# Nanobody variants against the antitoxin HigA

The target is a HigA family addiction module antidote protein from Pseudomonadota.

Target sequence: MHMHNPAHPGEILKDWLDDLDQTIAGFADRIDVSRTTMSKIINGHSRVTADVDLRLAAALGTTEGYWLRIQTQRDLWEAKQQARPNIQRLALAA

Starting nanobody, numbered sequentially along the chain: QVQLQESGGGLVQAGGSLRLSCAASGSISDLATAGWYRQAPGKQREFVAISGLIPTFAAGSVKGRFTISRDNAKNTVYLQMNSLEPEDTAVYYCNVDDGYDLYWGQGTQVTVSA

This is the structural model for those sequences.
């Protein structure tokens, strides 16, 4: 299924933090992630890692891997917006 | 494999209400994360509301007007939308993450006229 312009995980997370009245710095401290790393994730300058996903799941109650799966869908959509080379499917020896 | 189908969208005047439903064709764990997102033309899909293991959250722009709920016996997630504004016009999508896969519905159009 094609997802048109899926939300970036950092933007979703920012909306959650705003709803919870949490600053980026305060939330970073809560989950023991550097404030710089958290800011980069929220602003789209760094990827969510598996470690960060698990910290988010613990703090926010999301299913483990939720943020990674959102990110994967965004990443694939972004890559498809660019010109794609014509790559031949491998053929198995007959 | 879970398939999700949204329904309940339509045209409504500002100040009105709509209730969206998202029916799942497969089994959903009580522990699944379910949510509603929306996308206006030319804009990025944005978070609306989510329900999972901890209490529900709603985006600040819809807080107090929209409520997410779920009926696990019916494998259905709901979004109650009250006090609708023209800015709420979008295609609304539900999603469900069961810890293994993230599923999305096809979307239902909501149009709020002034």
């Amino acid at each position: 299924m094609h997802m048109h312009n899926p939300a970036h995980p950092g933007e979703i997370l920012k909306d959650w933090l705003d709803d919870l009245d949490q600053t980026i710095a305060g939330f970073a401290d809560r989950i023991d992630v550097s404030r710089t790393t958290m800011s980069k994730i929220i602003n789209g300058h760094s990827r969510v890692t598996a470690d960060v996903d698990l910290r988010l799941a613990a703090a926010l109650g999301t299913t483990e891997g939720y943020w990674l799966r959102i990110q994967t869908q965004r990443d694939l959509w972004e890559a498809k917006q660019q010109a794609r080379p014509n790559i031949q499917r491998l053929a198995l020896a007959a | 494999q879970v398939q999700l189908q949204e329904s309940g969208g339509g045209l409504v005047q500002a100040g009105g209400s709509l209730r969206l439903s998202c029916a799942a064709s497969g089994s959903i764990s009580d522990l699944a994360t379910a949510g509603w997102y929306r996308q206006a033309p030319g804009k990025q899909r944005e978070f609306v509301a989510i329900s999972g293991l901890i209490p529900t959250f709603a985006a600040g722009s819809v807080k107090g007007r929209f409520t997410i709920s779920r009926d696990n016996a019916k494998n259905t997630v709901y979004l109650q939308m009250n006090s609708l504004e023209p800015e709420d016009t979008a295609v609304y999508y539900c999603n469900v993450d069961d810890g293994y896969d993230l599923y999305w519905g096809q979307g239902t159009q909501v149009t709020v006229s002034a």

All structures and binding effects described here are computational predictions, not measurements.

## Thr33Pro and Phe57Tyr

Thr33Pro in CDR1 with Phe57Tyr in CDR2 is predicted to diminish binding sharply. In the starting design, Thr33 hydrogen-bonds to the target's Thr63 and rests against its Tyr66, while Phe57 lies against its Trp16 and Leu20. Proline removes a hydroxyl and constrains the backbone, and tyrosine brings a hydroxyl to a hydrophobic patch. Either could be costly, but the variant cannot be placed reliably on the target.

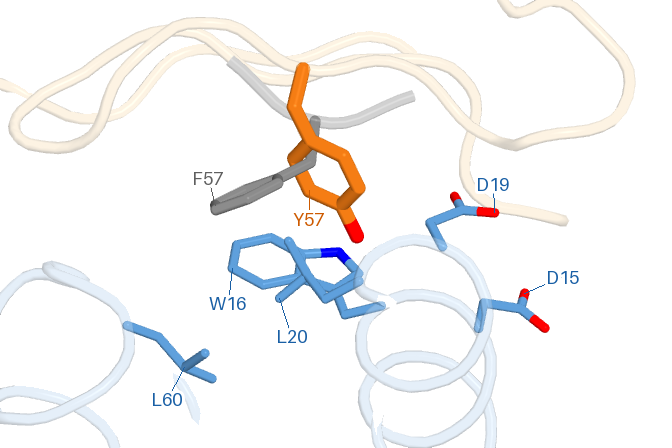
Phe57Tyr near the target's Trp16, Asp19 and Leu20, with the old side chain gray, the new one orange and target residues blue. Only one of the repeated predictions is pictured each time, with dashes for its possible hydrogen bonds; the description keeps to bonds found in a majority of the models.

## Leu53Phe and Tyr100Ile

Combining Leu53Phe in CDR2 with Tyr100Ile in CDR3 is predicted to be neutral. Phe53 presses against the target's Gly61 and forms a backbone hydrogen bond where leucine only grazed it. Position 100 stays marginal to the target's Arg69. Elsewhere, Phe57 trades target Leu20 for Asp15 and Asp19, and Phe47 loses target Trp16, so gains and losses may cancel. The starting design remains the current lead.

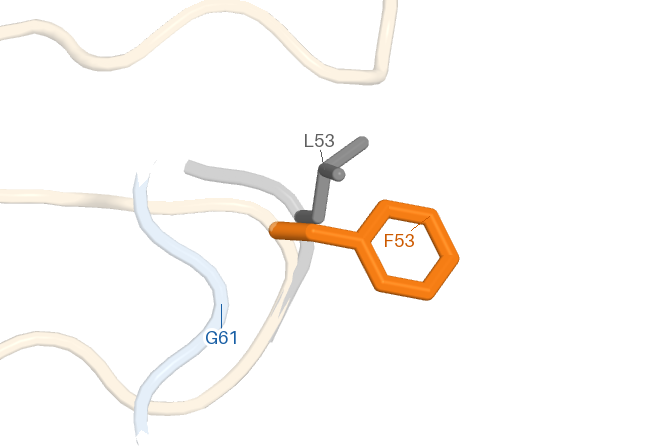
Leu53Phe beside the target's Gly61.

## Leu53Val and Asp101Pro

Computed binding drops steeply with Leu53Val and the CDR3 mutation Asp101Pro. The original residues only brush the target, at Gly61 and Arg69 respectively, and the variant has no dependable docked structure. A disturbed loop conformation is plausible, particularly with proline, but the contacts do not explain the loss.

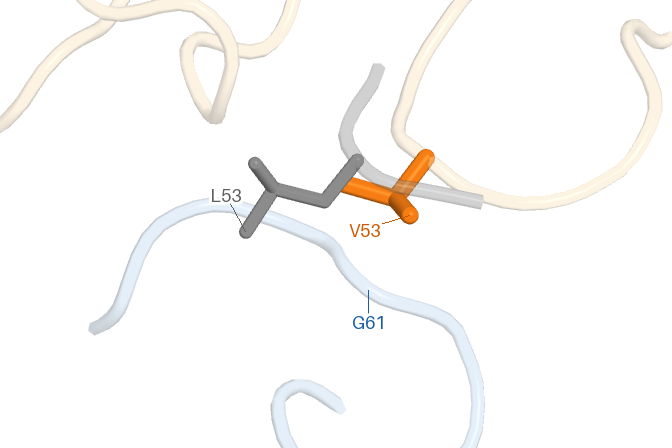
Leu53Val near the target's Gly61.

## Phe57Tyr and Gly99Val

The variant carrying Phe57Tyr and Gly99Val is predicted to bind worse, and its placement is uncertain. Gly99 in CDR3 skims the target's Thr63, Glu64 and Arg69, where a branched side chain may not fit. Tyrosine again adds polarity to the ring that meets target Trp16 and Leu20, though its effect has not been isolated.

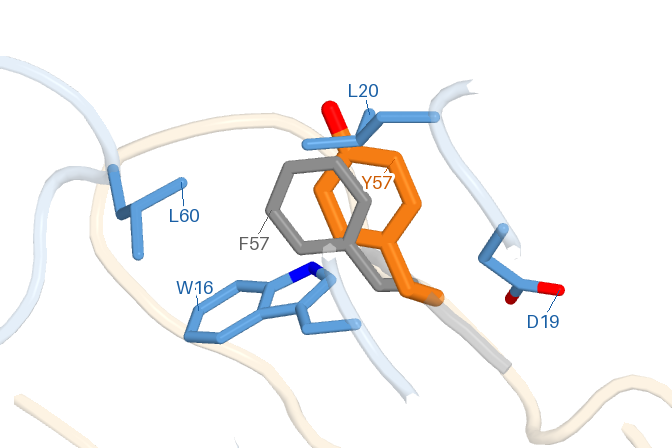
Phe57Tyr with the target's Trp16, Asp19, Leu20 and Leu60.

## Ala59Leu and Gly99Asp

Ala59Leu in CDR2 plus Gly99Asp is predicted to be deleterious. Ala59 sits at the fringe of the target's Asp19, an unpromising partner for a larger hydrophobic group. Asp99 would bring a charge near both Glu64 and Arg69 of the target and give up glycine's flexibility. With no trustworthy model of the complex, these remain conjectures.

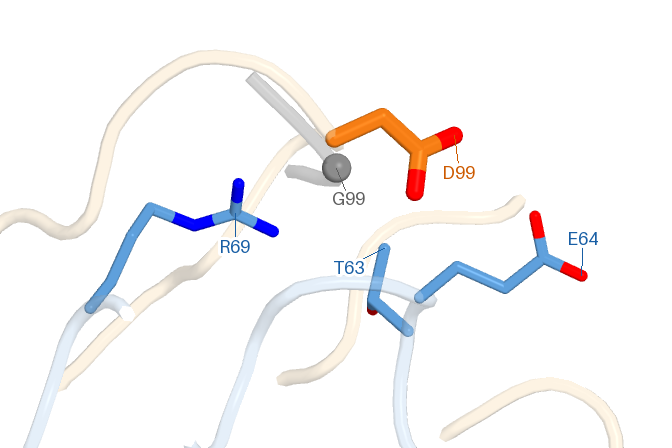
Gly99Asp near the target's Thr63, Glu64 and Arg69.

## Gly52Thr and Ile54Val

Together, the CDR2 mutations Gly52Thr and Ile54Val are predicted to boost binding greatly. Gly52 had no stable contact, whereas threonine nestles against the target's Trp16 and Gly61 and hydrogen-bonds to the backbone of its Leu60. Val54 keeps isoleucine's contact with Leu60 but gives up Gly61. The binder also gains backbone hydrogen bonds from Leu53 to target Gly61 and from Ala58 to target Asp19, and Phe47 reaches target Asp15.

Threonine's methyl and hydroxyl seem well matched to an aromatic surface bordered by exposed backbone, although valine may share the credit. This variant becomes the current lead.

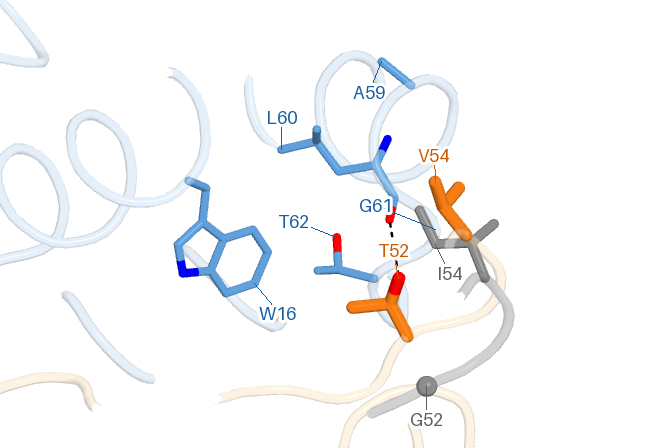
Gly52Thr and Ile54Val against the target's Trp16, Leu60, Gly61 and Thr62.

## Leu53Gln and Leu102Pro

With Leu53Gln and the CDR3 mutation Leu102Pro, computed binding goes down markedly. Gln53 preserves leucine's contacts with the target's Gly61. Leu102 spanned the target's Arg69 and Ile70, but proline reaches only Arg69. Despite some new contacts, Asp97 and Trp104 lose hydrogen bonds to target Thr63 and Gln73, and Tyr37 leaves target Ile12. This suggests that proline unsettles CDR3 and its surroundings.

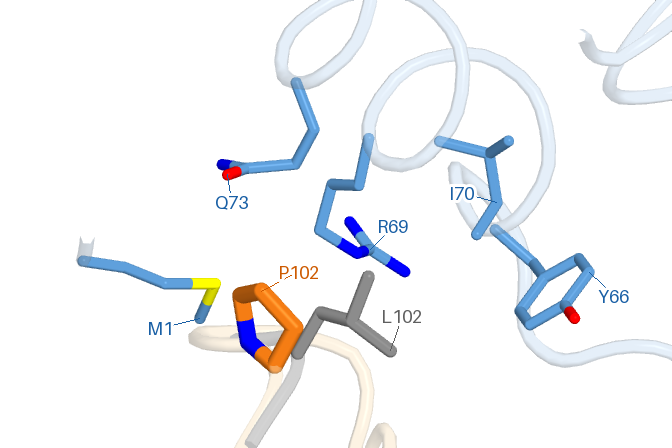
Leu102Pro near the target's Tyr66, Arg69, Ile70 and Gln73.

## Thr52Tyr and Leu53Phe

Pairing Thr52Tyr with Leu53Phe gives a variant predicted to bind far worse, with no reliable binding arrangement. Tyrosine is probably too large for threonine's place between the target's Trp16 and Gly61, and its hydroxyl is unlikely to reproduce the bond to the Leu60 backbone. A second ring at position 53 may add to the crowding.

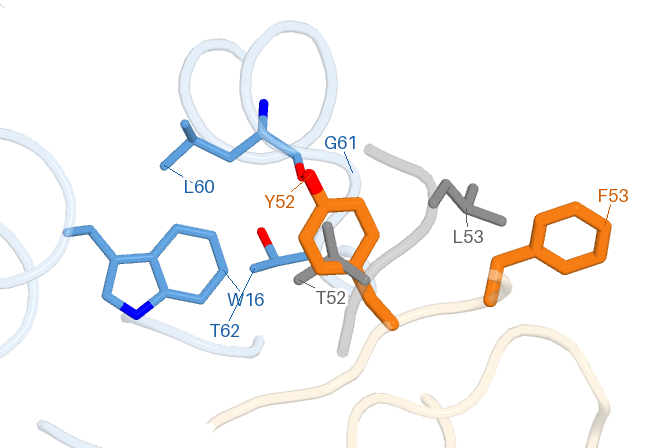
Thr52Tyr and Leu53Phe near the target's Trp16, Leu60, Gly61 and Thr62.

## Leu53Phe and Leu102Gln

Leu53Phe alongside Leu102Gln is predicted to diminish binding. Phe53 retains the backbone bond and packing at the target's Gly61, Gln102 still covers its Arg69 and Ile70, and Val54 even gains contact with Gly61. The contacts offer no reason for the decline.

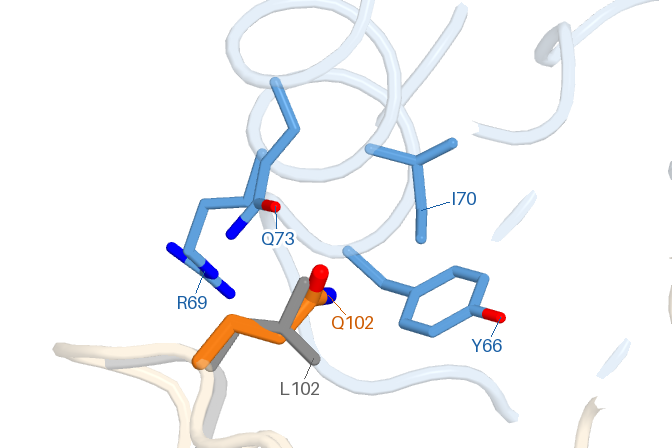
Leu102Gln beside the target's Tyr66, Arg69, Ile70 and Gln73.

## Asp97Lys and Leu102Phe

The CDR3 pair Asp97Lys and Leu102Phe is predicted to be strongly deleterious. In the current lead, Asp97 forms a salt bridge with the target's Arg69, hydrogen-bonds to its Thr63 and lies against its Tyr66. Lysine would replace that attraction with repulsion, while phenylalanine adds bulk beside Arg69 and Ile70. The charge reversal is the likelier cause, but the variant's position on the target is unresolved.

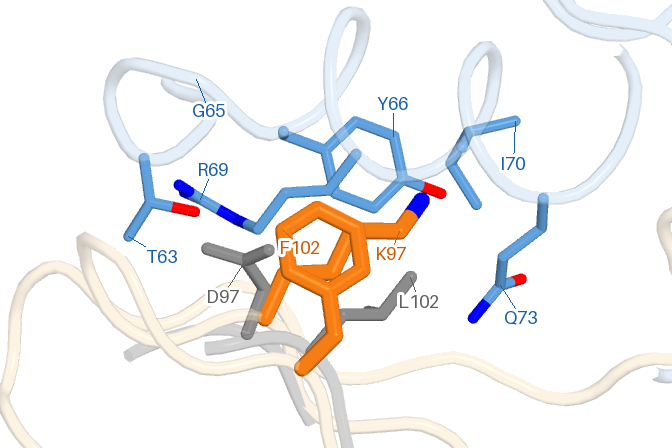
Asp97Lys and Leu102Phe, laid onto the earlier design's pose, near the target's Thr63, Tyr66, Arg69 and Ile70.

## Ile50Trp and Asp101Gln

Computed binding falls a long way when Ile50Trp in CDR2 accompanies Asp101Gln. Ile50 bridges the target's Trp16 and Tyr66, whereas tryptophan meets only Trp16. Position 101 remains peripheral to target Arg69. Although the binder gains contacts at target Asp19 and Tyr66, its framework loses ground: Gln44 releases target Ala7 and Glu11, and Arg45 loses its backbone bond to target Asn5. The large indole may be shifting the whole nanobody.

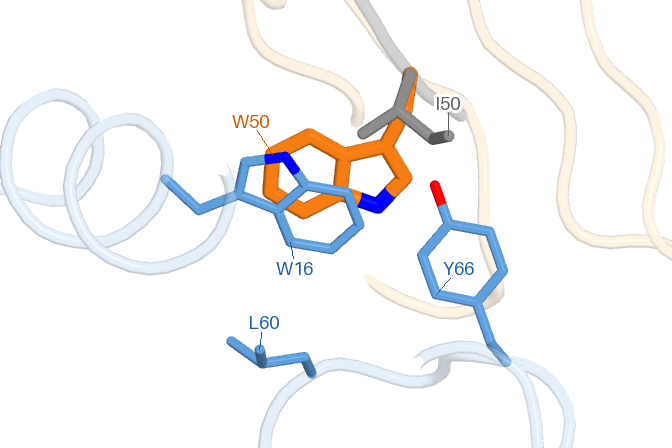
Ile50Trp with the target's Trp16, Leu60 and Tyr66.

## Thr33Ala and Leu102Gln

Thr33Ala combined with Leu102Gln is predicted to be beneficial. Ala33 stays against the target's Tyr66 but forfeits threonine's hydrogen bonds to its Thr63. Gln102 keeps leucine's contacts with target Arg69 and Ile70, while Trp104 loses target Gln73.

These changes do not account for the gain. Leu102Gln also appeared in a weaker-ranked variant with Leu53Phe, so its value may depend on its partner. Both mutations pass into the current lead.

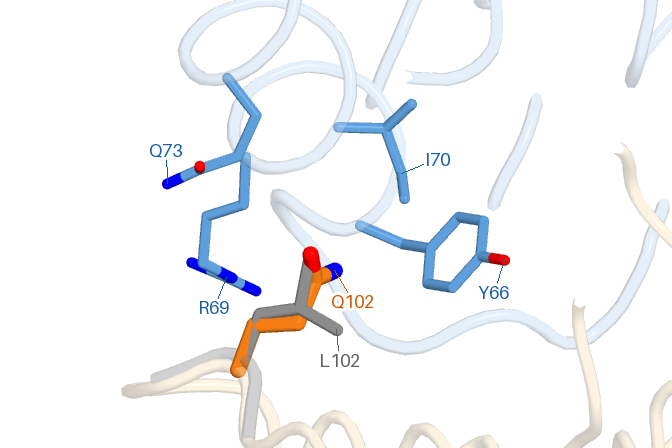
Leu102Gln near the target's Tyr66, Arg69, Ile70 and Gln73.

## Leu53His and Gly99Ala

The Leu53His and Gly99Ala variant is predicted to bind worse. Histidine loses leucine's backbone bond to the target's Gly61 and makes only glancing contact there. Ala99 sits more firmly against target Thr63 than glycine did. The lost CDR2 bond may outweigh that gain, or CDR3 may need glycine's conformational freedom.

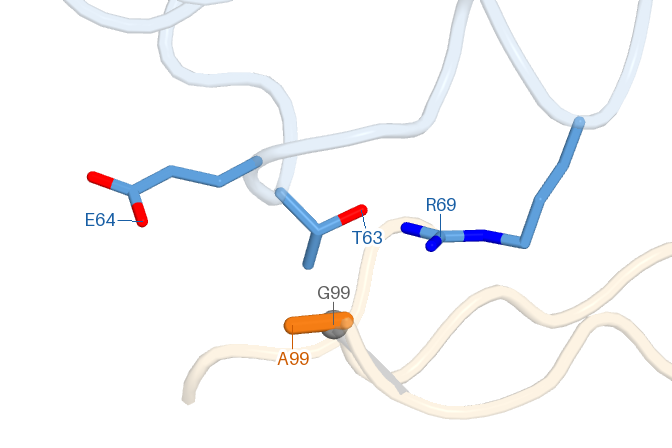
Gly99Ala near the target's Thr63, Glu64 and Arg69.

## Ala58Tyr and Asp101Gly

Computed binding goes up with Ala58Tyr in CDR2 and Asp101Gly. Position 58 keeps its backbone hydrogen bond to the target's Asp19, and position 101 still only skirts its Arg69. Glycine might relax CDR3, but no new contact explains the improvement or assigns it to either mutation. The current lead takes on both.

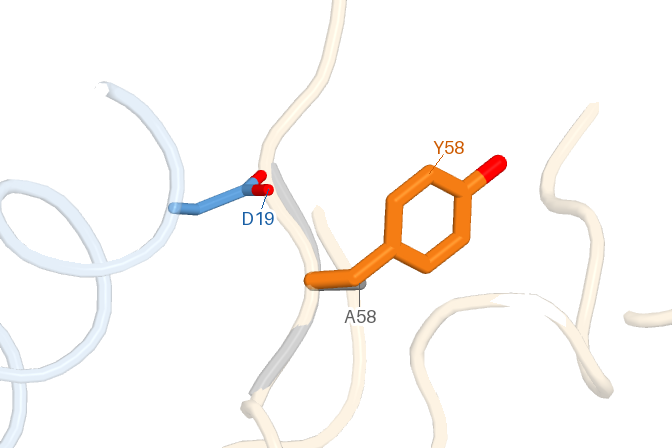
Ala58Tyr beside the target's Asp19.

## Leu31Ala and Ala33Thr

The CDR1 mutations Leu31Ala and Ala33Thr leave computed binding essentially unchanged. Position 31 hardly reaches the target's Thr63 with either side chain. Threonine at 33 restores the hydrogen bonds to Thr63 and keeps the contact with target Tyr66. Unless Leu31Ala masks a benefit, those bonds seem to add little, perhaps because they merely replace bonds to water. Neither mutation is retained.

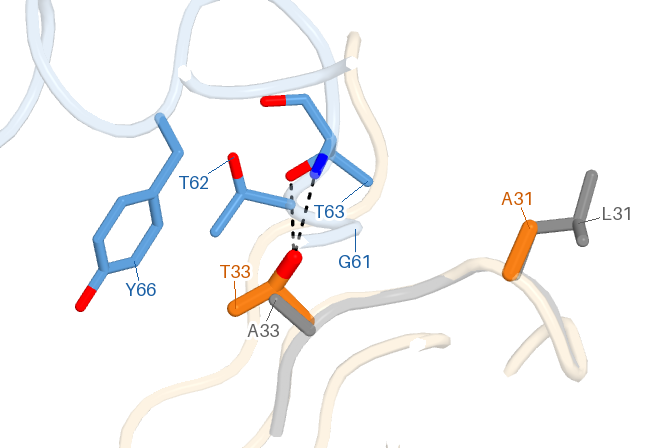
Ala33Thr and Leu31Ala near the target's Gly61, Thr62, Thr63 and Tyr66.

## Ala33Ile and Gly99Phe

Introducing Ala33Ile and Gly99Phe is predicted to diminish binding substantially. Isoleucine adds the target's Thr62 to alanine's contact with Tyr66, while Phe99 engages the target no more than glycine did. Gln102 also loses target Ile70. Extra bulk at either site may displace CDR3, and every replacement of Gly99 so far has come with lower computed binding.

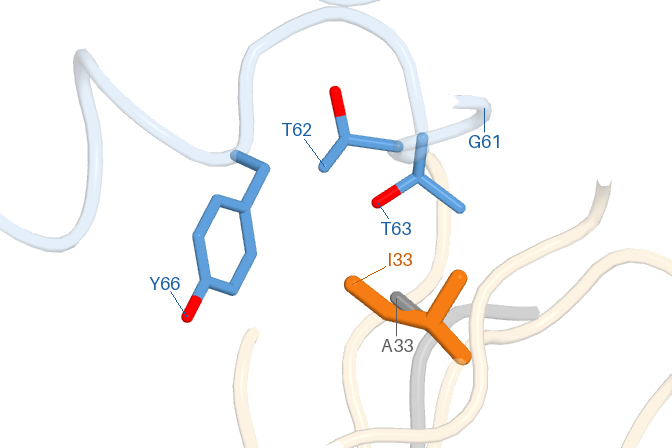
Ala33Ile against the target's Gly61, Thr62, Thr63 and Tyr66.

## Ala32Pro and Tyr58Phe

Ala32Pro in CDR1 with Tyr58Phe is predicted to be deleterious. Pro32 settles onto the target's Thr63, which alanine only brushed, and Phe58 keeps the backbone bond to its Asp19. However, Ala33 loses target Tyr66, Phe47 loses target Asp15 and Thr52 loses target Trp16. A stiffer CDR1 could cause this rearrangement, though a role for the missing tyrosine hydroxyl cannot be excluded.

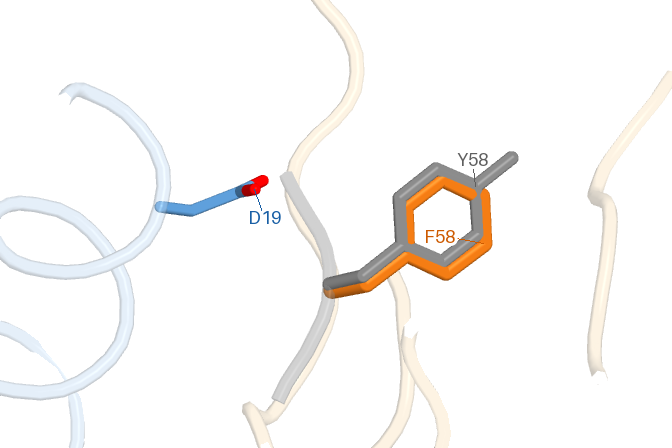
Tyr58Phe beside the target's Asp19.

## The final design and the target's preferences

The best design carries Thr33Ala, Gly52Thr, Ile54Val, Ala58Tyr, Asp101Gly and Leu102Gln. It is predicted to bind far better than the starting nanobody, with a confidently modelled interface.

Final sequence: QVQLQESGGGLVQAGGSLRLSCAASGSISDLAAAGWYRQAPGKQREFVAISTLVPTFYAGSVKGRFTISRDNAKNTVYLQMNSLEPEDTAVYYCNVDDGYGQYWGQGTQVTVSA

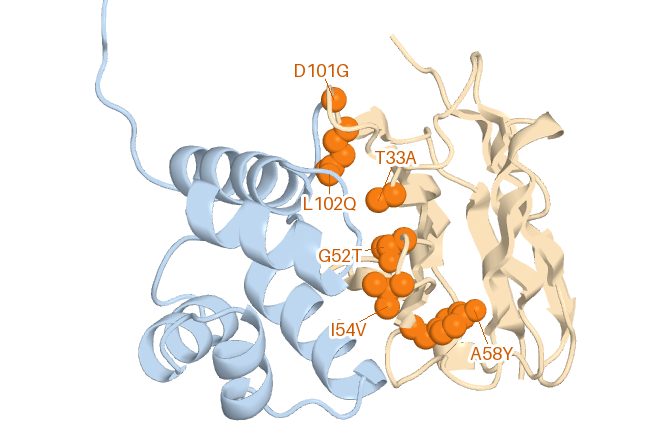
The final complex, with the target pale blue, the binder pale orange and side chains that differ from the start as orange spheres.

The predictions favor a close hydrophobic fit around the target's Trp16, Leu20, Leu60 and Tyr66, supplied by binder Phe47, Ile50, Val54 and Phe57. They favor a compact hydrogen-bonding residue at 52, where threonine arrived with Val54 in the largest computed gain. Leu53 holds target Gly61 through its backbone, and no replacement tried improved on it. Position 33 suits a small residue, alanine or threonine.

Charge complementarity flanks this patch, with binder Asp97 facing target Arg69 and binder Lys63 facing target Asp19. Position 102 appears to need enough reach to cover target Arg69 and Ile70, as leucine and glutamine can. Framework residues Tyr37, Gln39, Gln44, Arg45 and Trp104 hold the target's N-terminal region, though they were never varied. Tyr58 and Gly101 are favored as a pair, for unclear reasons.

Because mutations always came in pairs, the cautions are inferences. The predictions disfavor large aromatics at 50 and 52, tyrosine at 57, a positive charge at 97, any of the tested replacements for Gly99, and proline at 32, 33, 101 or 102.